Reshaping a nanobody against a beetle caspase recruitment domain

The target is a caspase recruitment domain from Popillia japonica: MDIKQVLTLRNLHSNIVHQCNFQMLLPHLMEHCVFSREDYPLCHKNGIHLGDEILFVLPTKGPQAFNHFVRALEETKQQNIADHIMKTLNEF

The starting binder is a nanobody (VHH): QVQLVESGGGLVQTGGSLRLSCAASGRTFSLISMGWFRQAPGKEREFVSSIESDGSRTFYANSVKGRFTISRDNAKNTVYLQMNSLKAEDTAVYYCAALVDFGYGGEIRLAVLYWGQGTQVTVSS

Predicted starting complex, target first:
């Protein structure tokens, strides 16, 4: 992921974790290989929230991971979150 | 993209000192944390030190605390590792890393965005 994309997710981390339905995102994220079964062991550690784990691994999932995450939000009717992310990115 | 170029590695005697440098490309250097990792032969890569984007906080592995000092110069897009009182167990390839901290509740959780190529440090008797 590009640095500005990573920092956008970092700056909005609390907002995304509290507002987003990550369970609806999982099938879309797994279909595009930006979250996998190998990432699940991280979720079992010390009660880490699924959203915290997804946002932590996304930067490691290649140059298209940000776009896949935003598209997953759009495809799961979470457009308000997708719009907030894109607005924040564009303000860089 | 960010490119990281390390320098300053080499051969040094036990008790000696080296200063590693890592030059970063791009205008986003002042926005990110930087760190050093090392990998000895046959071992996993391990954390050595990190510094926050504004230099306000530094962190050290217990094995290097008191001997190594991390610093940064945002005007030069450069991070440094001053290594003093070197021991044979410090022999490793040292990697510069660009980092983002995703930690919450006082925990540190570092995501590595970019790695340098590594520089060899060898400590001999």
């Amino acid at each position: 992921m590009d640095i500005k994309q990573v920092l956008t997710l970092r700056n909005l981390h609390s907002n995304i974790v509290h507002q987003c339905n990550f369970q609806m995102l999982l099938p879309h994220l797994m279909e595009h290989c930006v979250f996998s079964r190998e990432d699940y062991p991280l979720c079992h550690k010390n009660g880490i929230h699924l959203g915290d784990e997804i946002l932590f691994v996304l930067p490691t999932k290649g140059p298209q991971a940000f776009n896949h995450f935003v598209r997953a939000l759009e495809e799961t009717k979470q457009q308000n979150i997708a719009d907030h992310i894109m607005k924040t990115l564009n303000e860089f | 993209q960010v490119q990281l170029v390390e320098s300053g590695g080499g051969l040094v005697q036990t008790g000696g000192s080296l200063r590693l440098s890592c030059a970063a490309s791009g205008r986003t250097f002042s926005l990110i944390s930087m760190g050093w990792f090392r990998q000895a032969p046959g071992k996993e890569r391990e954390f050595v030190s990190s510094i926050e984007s504004d230099g306000s906080r530094t962190f050290y592995a217990n094995s290097v605390k008191g001997r190594f000092t991390i610093s940064r110069d945002n005007a030069k897009n450069t991070v440094y590792l001053q290594m003093n009182s070197l021991k044979a167990e410090d022999t490793a390839v040292y990697y510069c890393a660009a980092l983002v901290d995703f930690g919450y509740g006082g925990e540190i959780r570092l995501a590595v965005l970019y790695w340098g190529q590594g520089t060899q440090v060898t400590v001999s008797s």

Numbering is sequential along each chain, with no antibody scheme. The site lies on the target's helices, where hydrophobic I3, V6, L7, L9, L55, F56 and P59 sit among polar or charged R10, H13, D52, E53 and T60. All structures and binding effects here come from computation, not experiment.

Every substitution is in the nanobody's CDR1 loop (positions 28 to 33 here) or its CDR3 loop (99 to 114 here). Each mutant is built on and compared with the baseline, the best design so far. The first baseline is the starting design, which cannot be placed reliably on the target, so its contacts are unknown.

What happens when F102Y adds a hydroxyl to one CDR3 ring and Y114I replaces another with a branched side chain? The mutant is predicted to bind worse. Its placement is also uncertain, so no contact explains the drop.

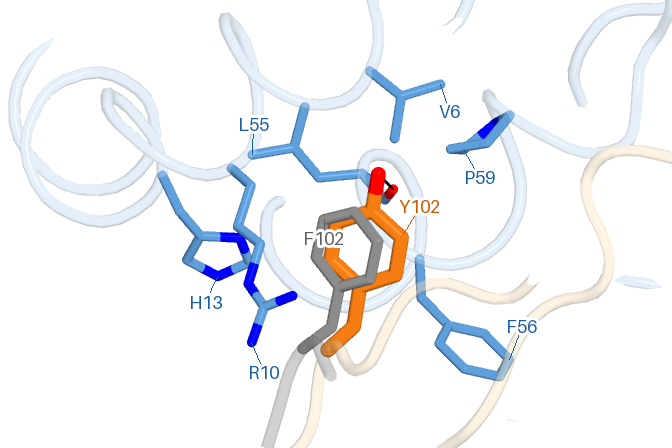
F102Y near target V6, R10, L55 and F56, with the old side chain gray, the new one orange and target residues blue. In every panel, a dashed line is a polar contact in that particular model; a bond that most other predictions lack is treated as absent in the text.

How does the nanobody fare with T28F in CDR1 and R109L in CDR3, both more hydrophobic? The pair is expected to reduce affinity. No clear binding mode emerges, leaving the cause open.

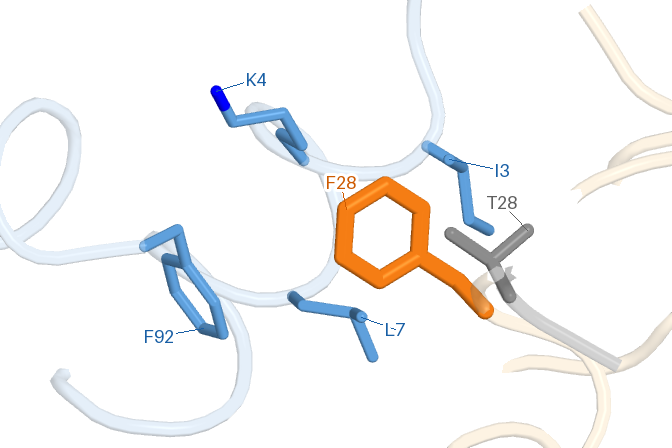
T28F with target I3, K4, L7 and F92.

What about L31M, a more flexible hydrophobe in CDR1, with D101Q, which removes a CDR3 charge? This is a poorer predicted binder, again without a dependable structure to interpret.

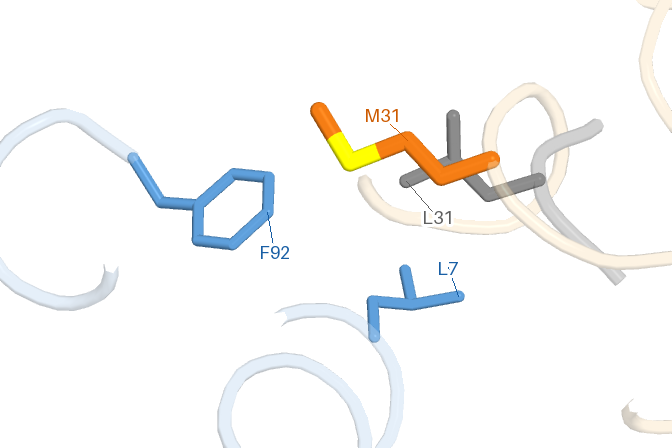
L31M with target L7 and F92.

Suppose S33D adds a negative charge to CDR1 while D101N takes one from CDR3? The combination is computed to be favorable, and both substitutions enter the baseline. D33 makes no lasting contact and N101 only grazes target R10, so their contacts do not explain the gain. The nanobody does now have an interpretable position, with CDR1 against target I3 and L7, and CDR3 across the hydrophobic patch around V6 and F56.

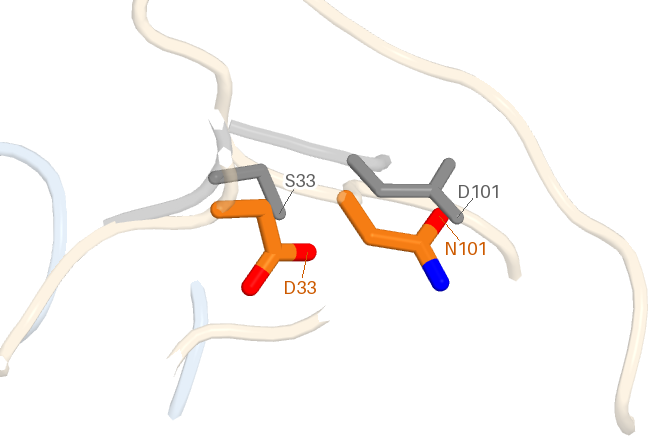
D101N and S33D, with no target residue close enough to draw.

What do L31T and F102D do, given that L31 rests on target L7 and F102 lies against V6, R10, L55, F56 and P59? The mutant is predicted to bind far worse and loses its defined placement. Aspartate might seem a partner for R10, but burying a charge among the other, nonpolar neighbors is probably costly. L31T may contribute too.

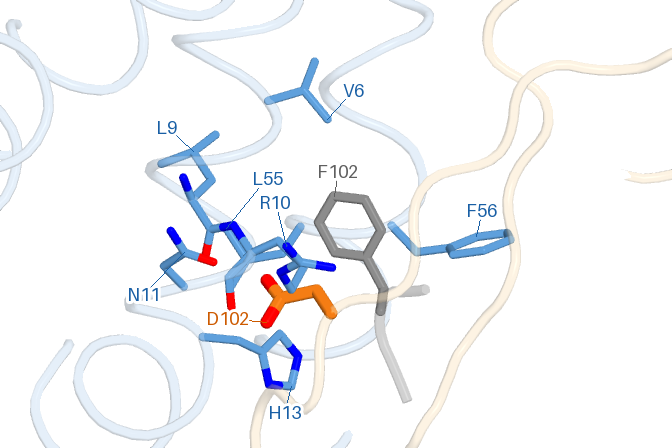
F102D laid onto the earlier design's pose, near target V6, R10, L55 and F56.

Next, what if N101G removes the side chain that brushes target R10, and Y104R replaces a ring lying against H13 and S14? Affinity is expected to fall sharply, and the complex becomes uncertain. Arginine may be a poor substitute for the ring's flat surface, while glycine may loosen the loop.

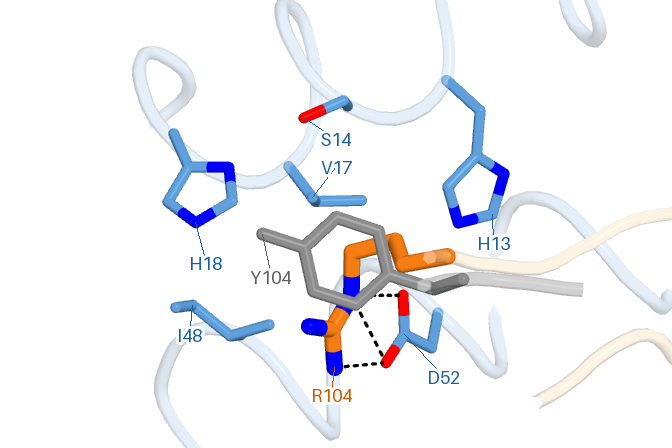
Y104R with target H13, S14, I48 and D52.

And how do N101A and Y104E, bringing the opposite charge, fare at those same contacts? They are computed to be strongly unfavorable, with no settled binding mode. Poor results with both charges suggest that the ring itself matters, although N101 changes each time.

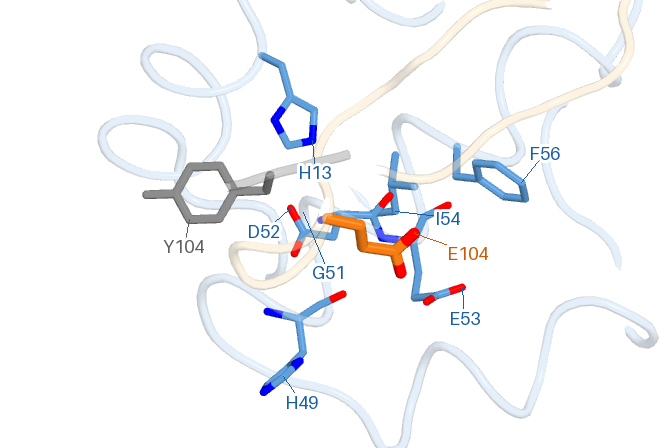
Y104E laid onto the earlier design's pose, near target H13, D52, E53 and F56.

What follows from I32P, at a contact with target I3, together with F102Y on the hydrophobic patch? The result is a much poorer predicted binder that cannot be positioned reliably. Proline could distort CDR1, or the tyrosine hydroxyl could fit badly among nonpolar side chains.

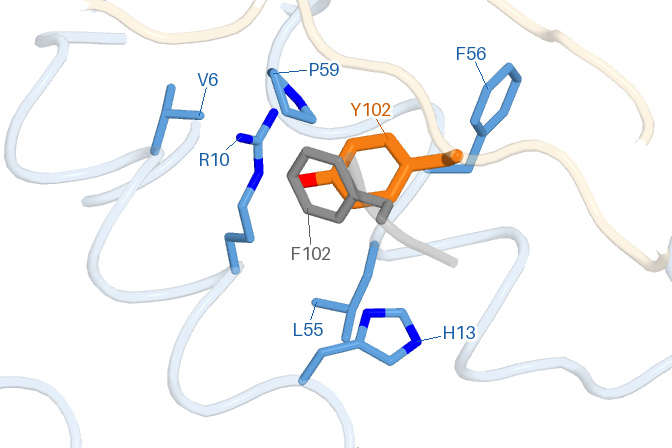
F102Y with target V6, R10, L55, F56 and P59.

T28 touches target I3, and V100 sits against V6, L7 and R10, so what comes of T28V with V100Q? This mutant is predicted to bind worse, and its contacts are unresolved. Valine keeps threonine's shape, so the likelier cause is the longer, polar glutamine in a largely hydrophobic spot.

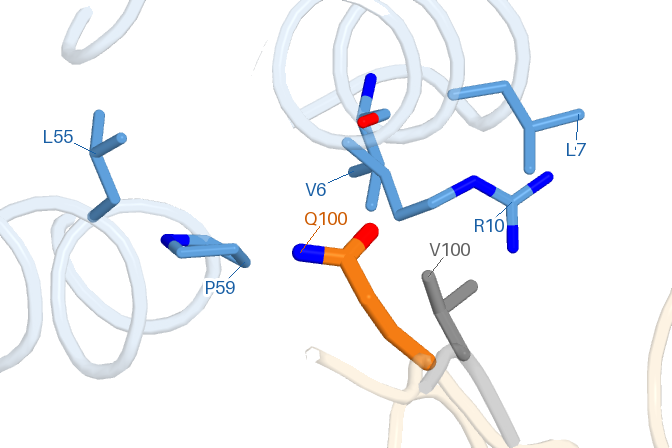
V100Q laid onto the earlier design's pose, near target V6, L7 and R10.

What if F102Y, on the hydrophobic patch, is paired with A111P, where alanine meets target F56? The pair is expected to reduce affinity greatly, and no trustworthy arrangement remains. F102Y has now appeared in three poorer mutants, which casts suspicion on the hydroxyl, though it is never tested alone.

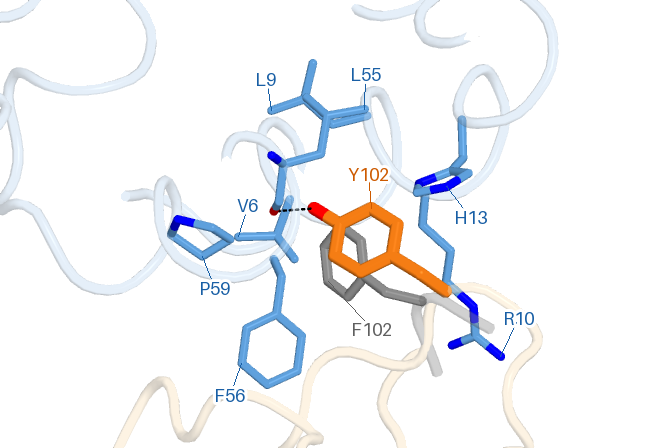
F102Y with target V6, L9, L55, F56 and P59.

How does A111P, at the F56 contact, do alongside L31R, at the contact with target L7? This too is computed to be highly unfavorable, leaving the placement in doubt. Arginine brings charge to a nonpolar contact, and proline may force an awkward bend on CDR3.

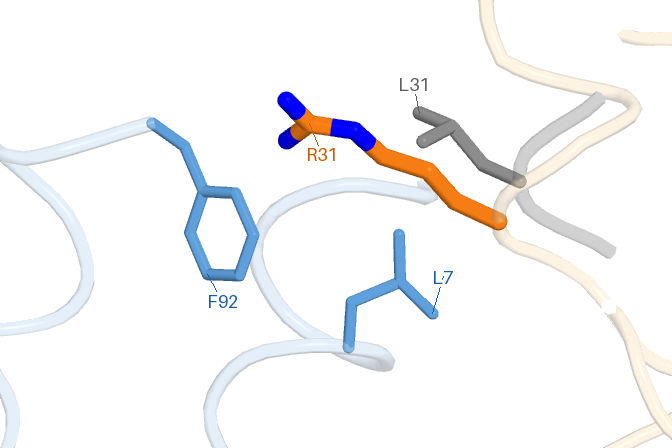
L31R with target L7 and F92.

What is the effect of L31T with Y104G, shrinking the side chains that meet target L7 and H13/S14, respectively? Predicted binding is far worse, and the nanobody finds no definite position. Both loops give up contact surface, which probably accounts for the loss.

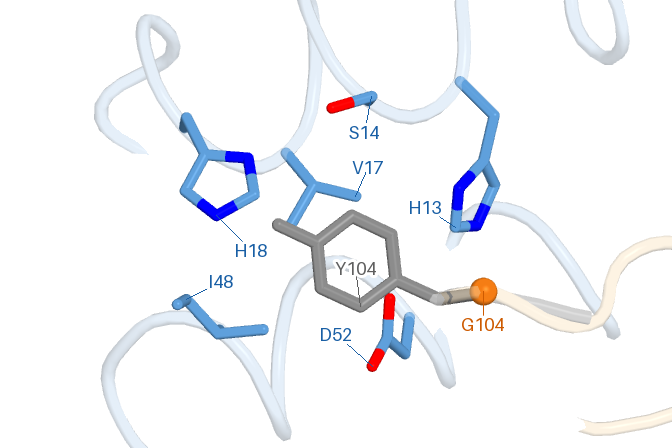
Y104G with target H13, S14, I48 and D52.

Consider T28S and V100S: what does serine do at the contacts with target I3 and with V6, L7 and R10? It makes a much poorer predicted binder, of uncertain orientation. Small, polar serine probably covers these hydrophobic residues too thinly.

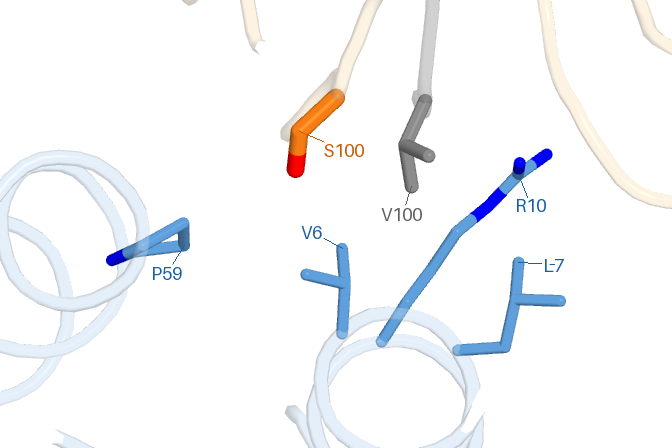
V100S with target V6, L7, R10 and P59.

What about going larger at the same pair of contacts, with T28V and V100Y? A steep drop in affinity is expected, and the binding mode is again unclear. T28V also accompanied the smaller loss with V100Q, so the extra damage points to tyrosine, which may be too bulky. Position 100 appears to suit a compact hydrophobe.

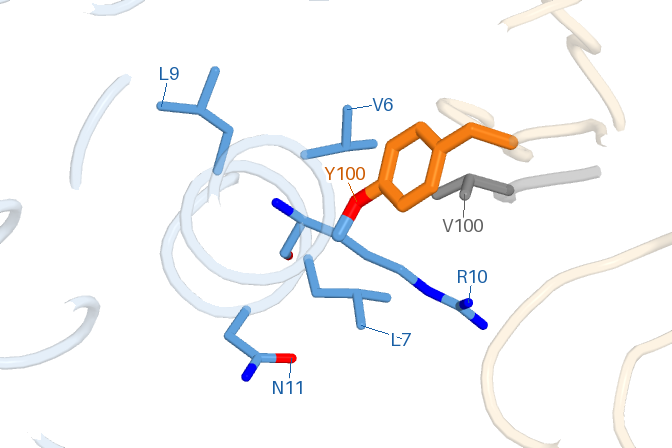
V100Y with target V6, L7, L9 and R10.

L31 lies against target L7 and Y114 against I3; how do L31D and Y114W change things? The mutant is predicted to bind far worse and has no reliable placement. A charge beside leucine is a plausible cause, in keeping with L31R, though the larger tryptophan could also crowd the interface.

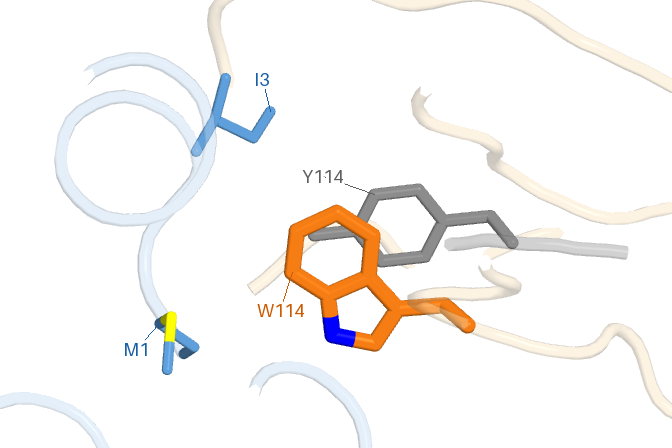
Y114W with target M1 and I3.

What happens with G103P and I108L, at two CDR3 positions that have no persistent target contact? They are expected to enhance affinity, and both join the baseline. P103 rests against target R10 and H13 and forms a backbone hydrogen bond to H13, while L108 just skims R10. Y104 leaves H13 to lie against I48 and E53, hydrogen bonding to the latter. V100 loses its contact with target L7, and F102 its contact with L55. Proline may hold the loop in a useful turn, but its effect is not separated from that of I108L.

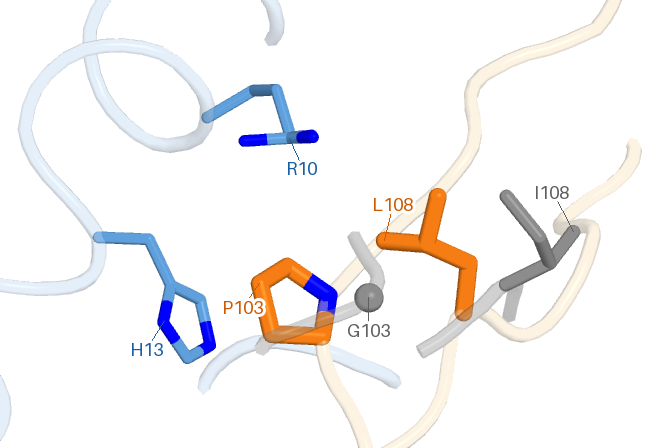
G103P and I108L with target R10 and H13.

What comes of L99G, at a position with no regular target contact, plus A111L, enlarging the side chain against target F56? The mutant is a better predicted binder and becomes the baseline. L111 reaches both F56 and P59, while G99 stays off the target. V100 regains L7, and F102 regains L55 and adds L9 but gives up P59. Nanobody V2 loses its contact with target I3, and N101 its backbone hydrogen bond to R10. Leucine probably covers the patch more fully than alanine, though glycine may also help the loop settle.

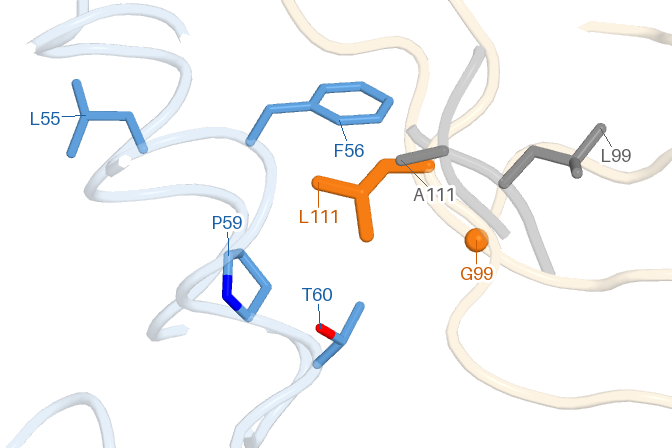
A111L and L99G, with target L55, F56, P59 and T60.

This last baseline is the best design overall, carrying S33D, L99G, D101N, G103P, I108L and A111L. It is predicted to bind far better than the start, although its modelled interface is only moderately certain.

Its sequence is: QVQLVESGGGLVQTGGSLRLSCAASGRTFSLIDMGWFRQAPGKEREFVSSIESDGSRTFYANSVKGRFTISRDNAKNTVYLQMNSLKAEDTAVYYCAAGVNFPYGGELRLLVLYWGQGTQVTVSS

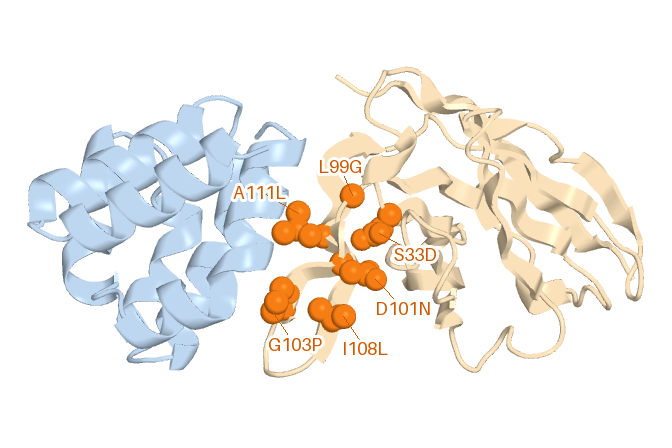
The final complex, with the target pale blue, the binder pale orange and side chains that differ from the start as orange spheres.

What does this target want from a binder? The predictions favor hydrophobic coverage of its helices, mainly by CDR3. Nanobody F102 is central, touching target V6, L9, R10, H13, L55 and F56. Compact V100 fits against V6, L7 and R10, L111 covers F56 and P59, and L113 meets V6 and P59. In CDR1, T28, L31 and I32 gather around target I3.

At the polar edge, the predictions favor a turn carrying an aromatic ring. Nanobody P103 rests on target H13, Y104 lies against D52, E53 and F56 and hydrogen bonds to E53, and the G105 backbone hydrogen bonds to D52. R109 also leans on F56.

They disfavor polar or charged residues at nanobody position 31, polar or bulky ones at 100, aspartate or tyrosine at 102, loss of the ring at 104, and proline at 32 or 111. Because every substitution came with a partner, these preferences remain inferences from paired changes.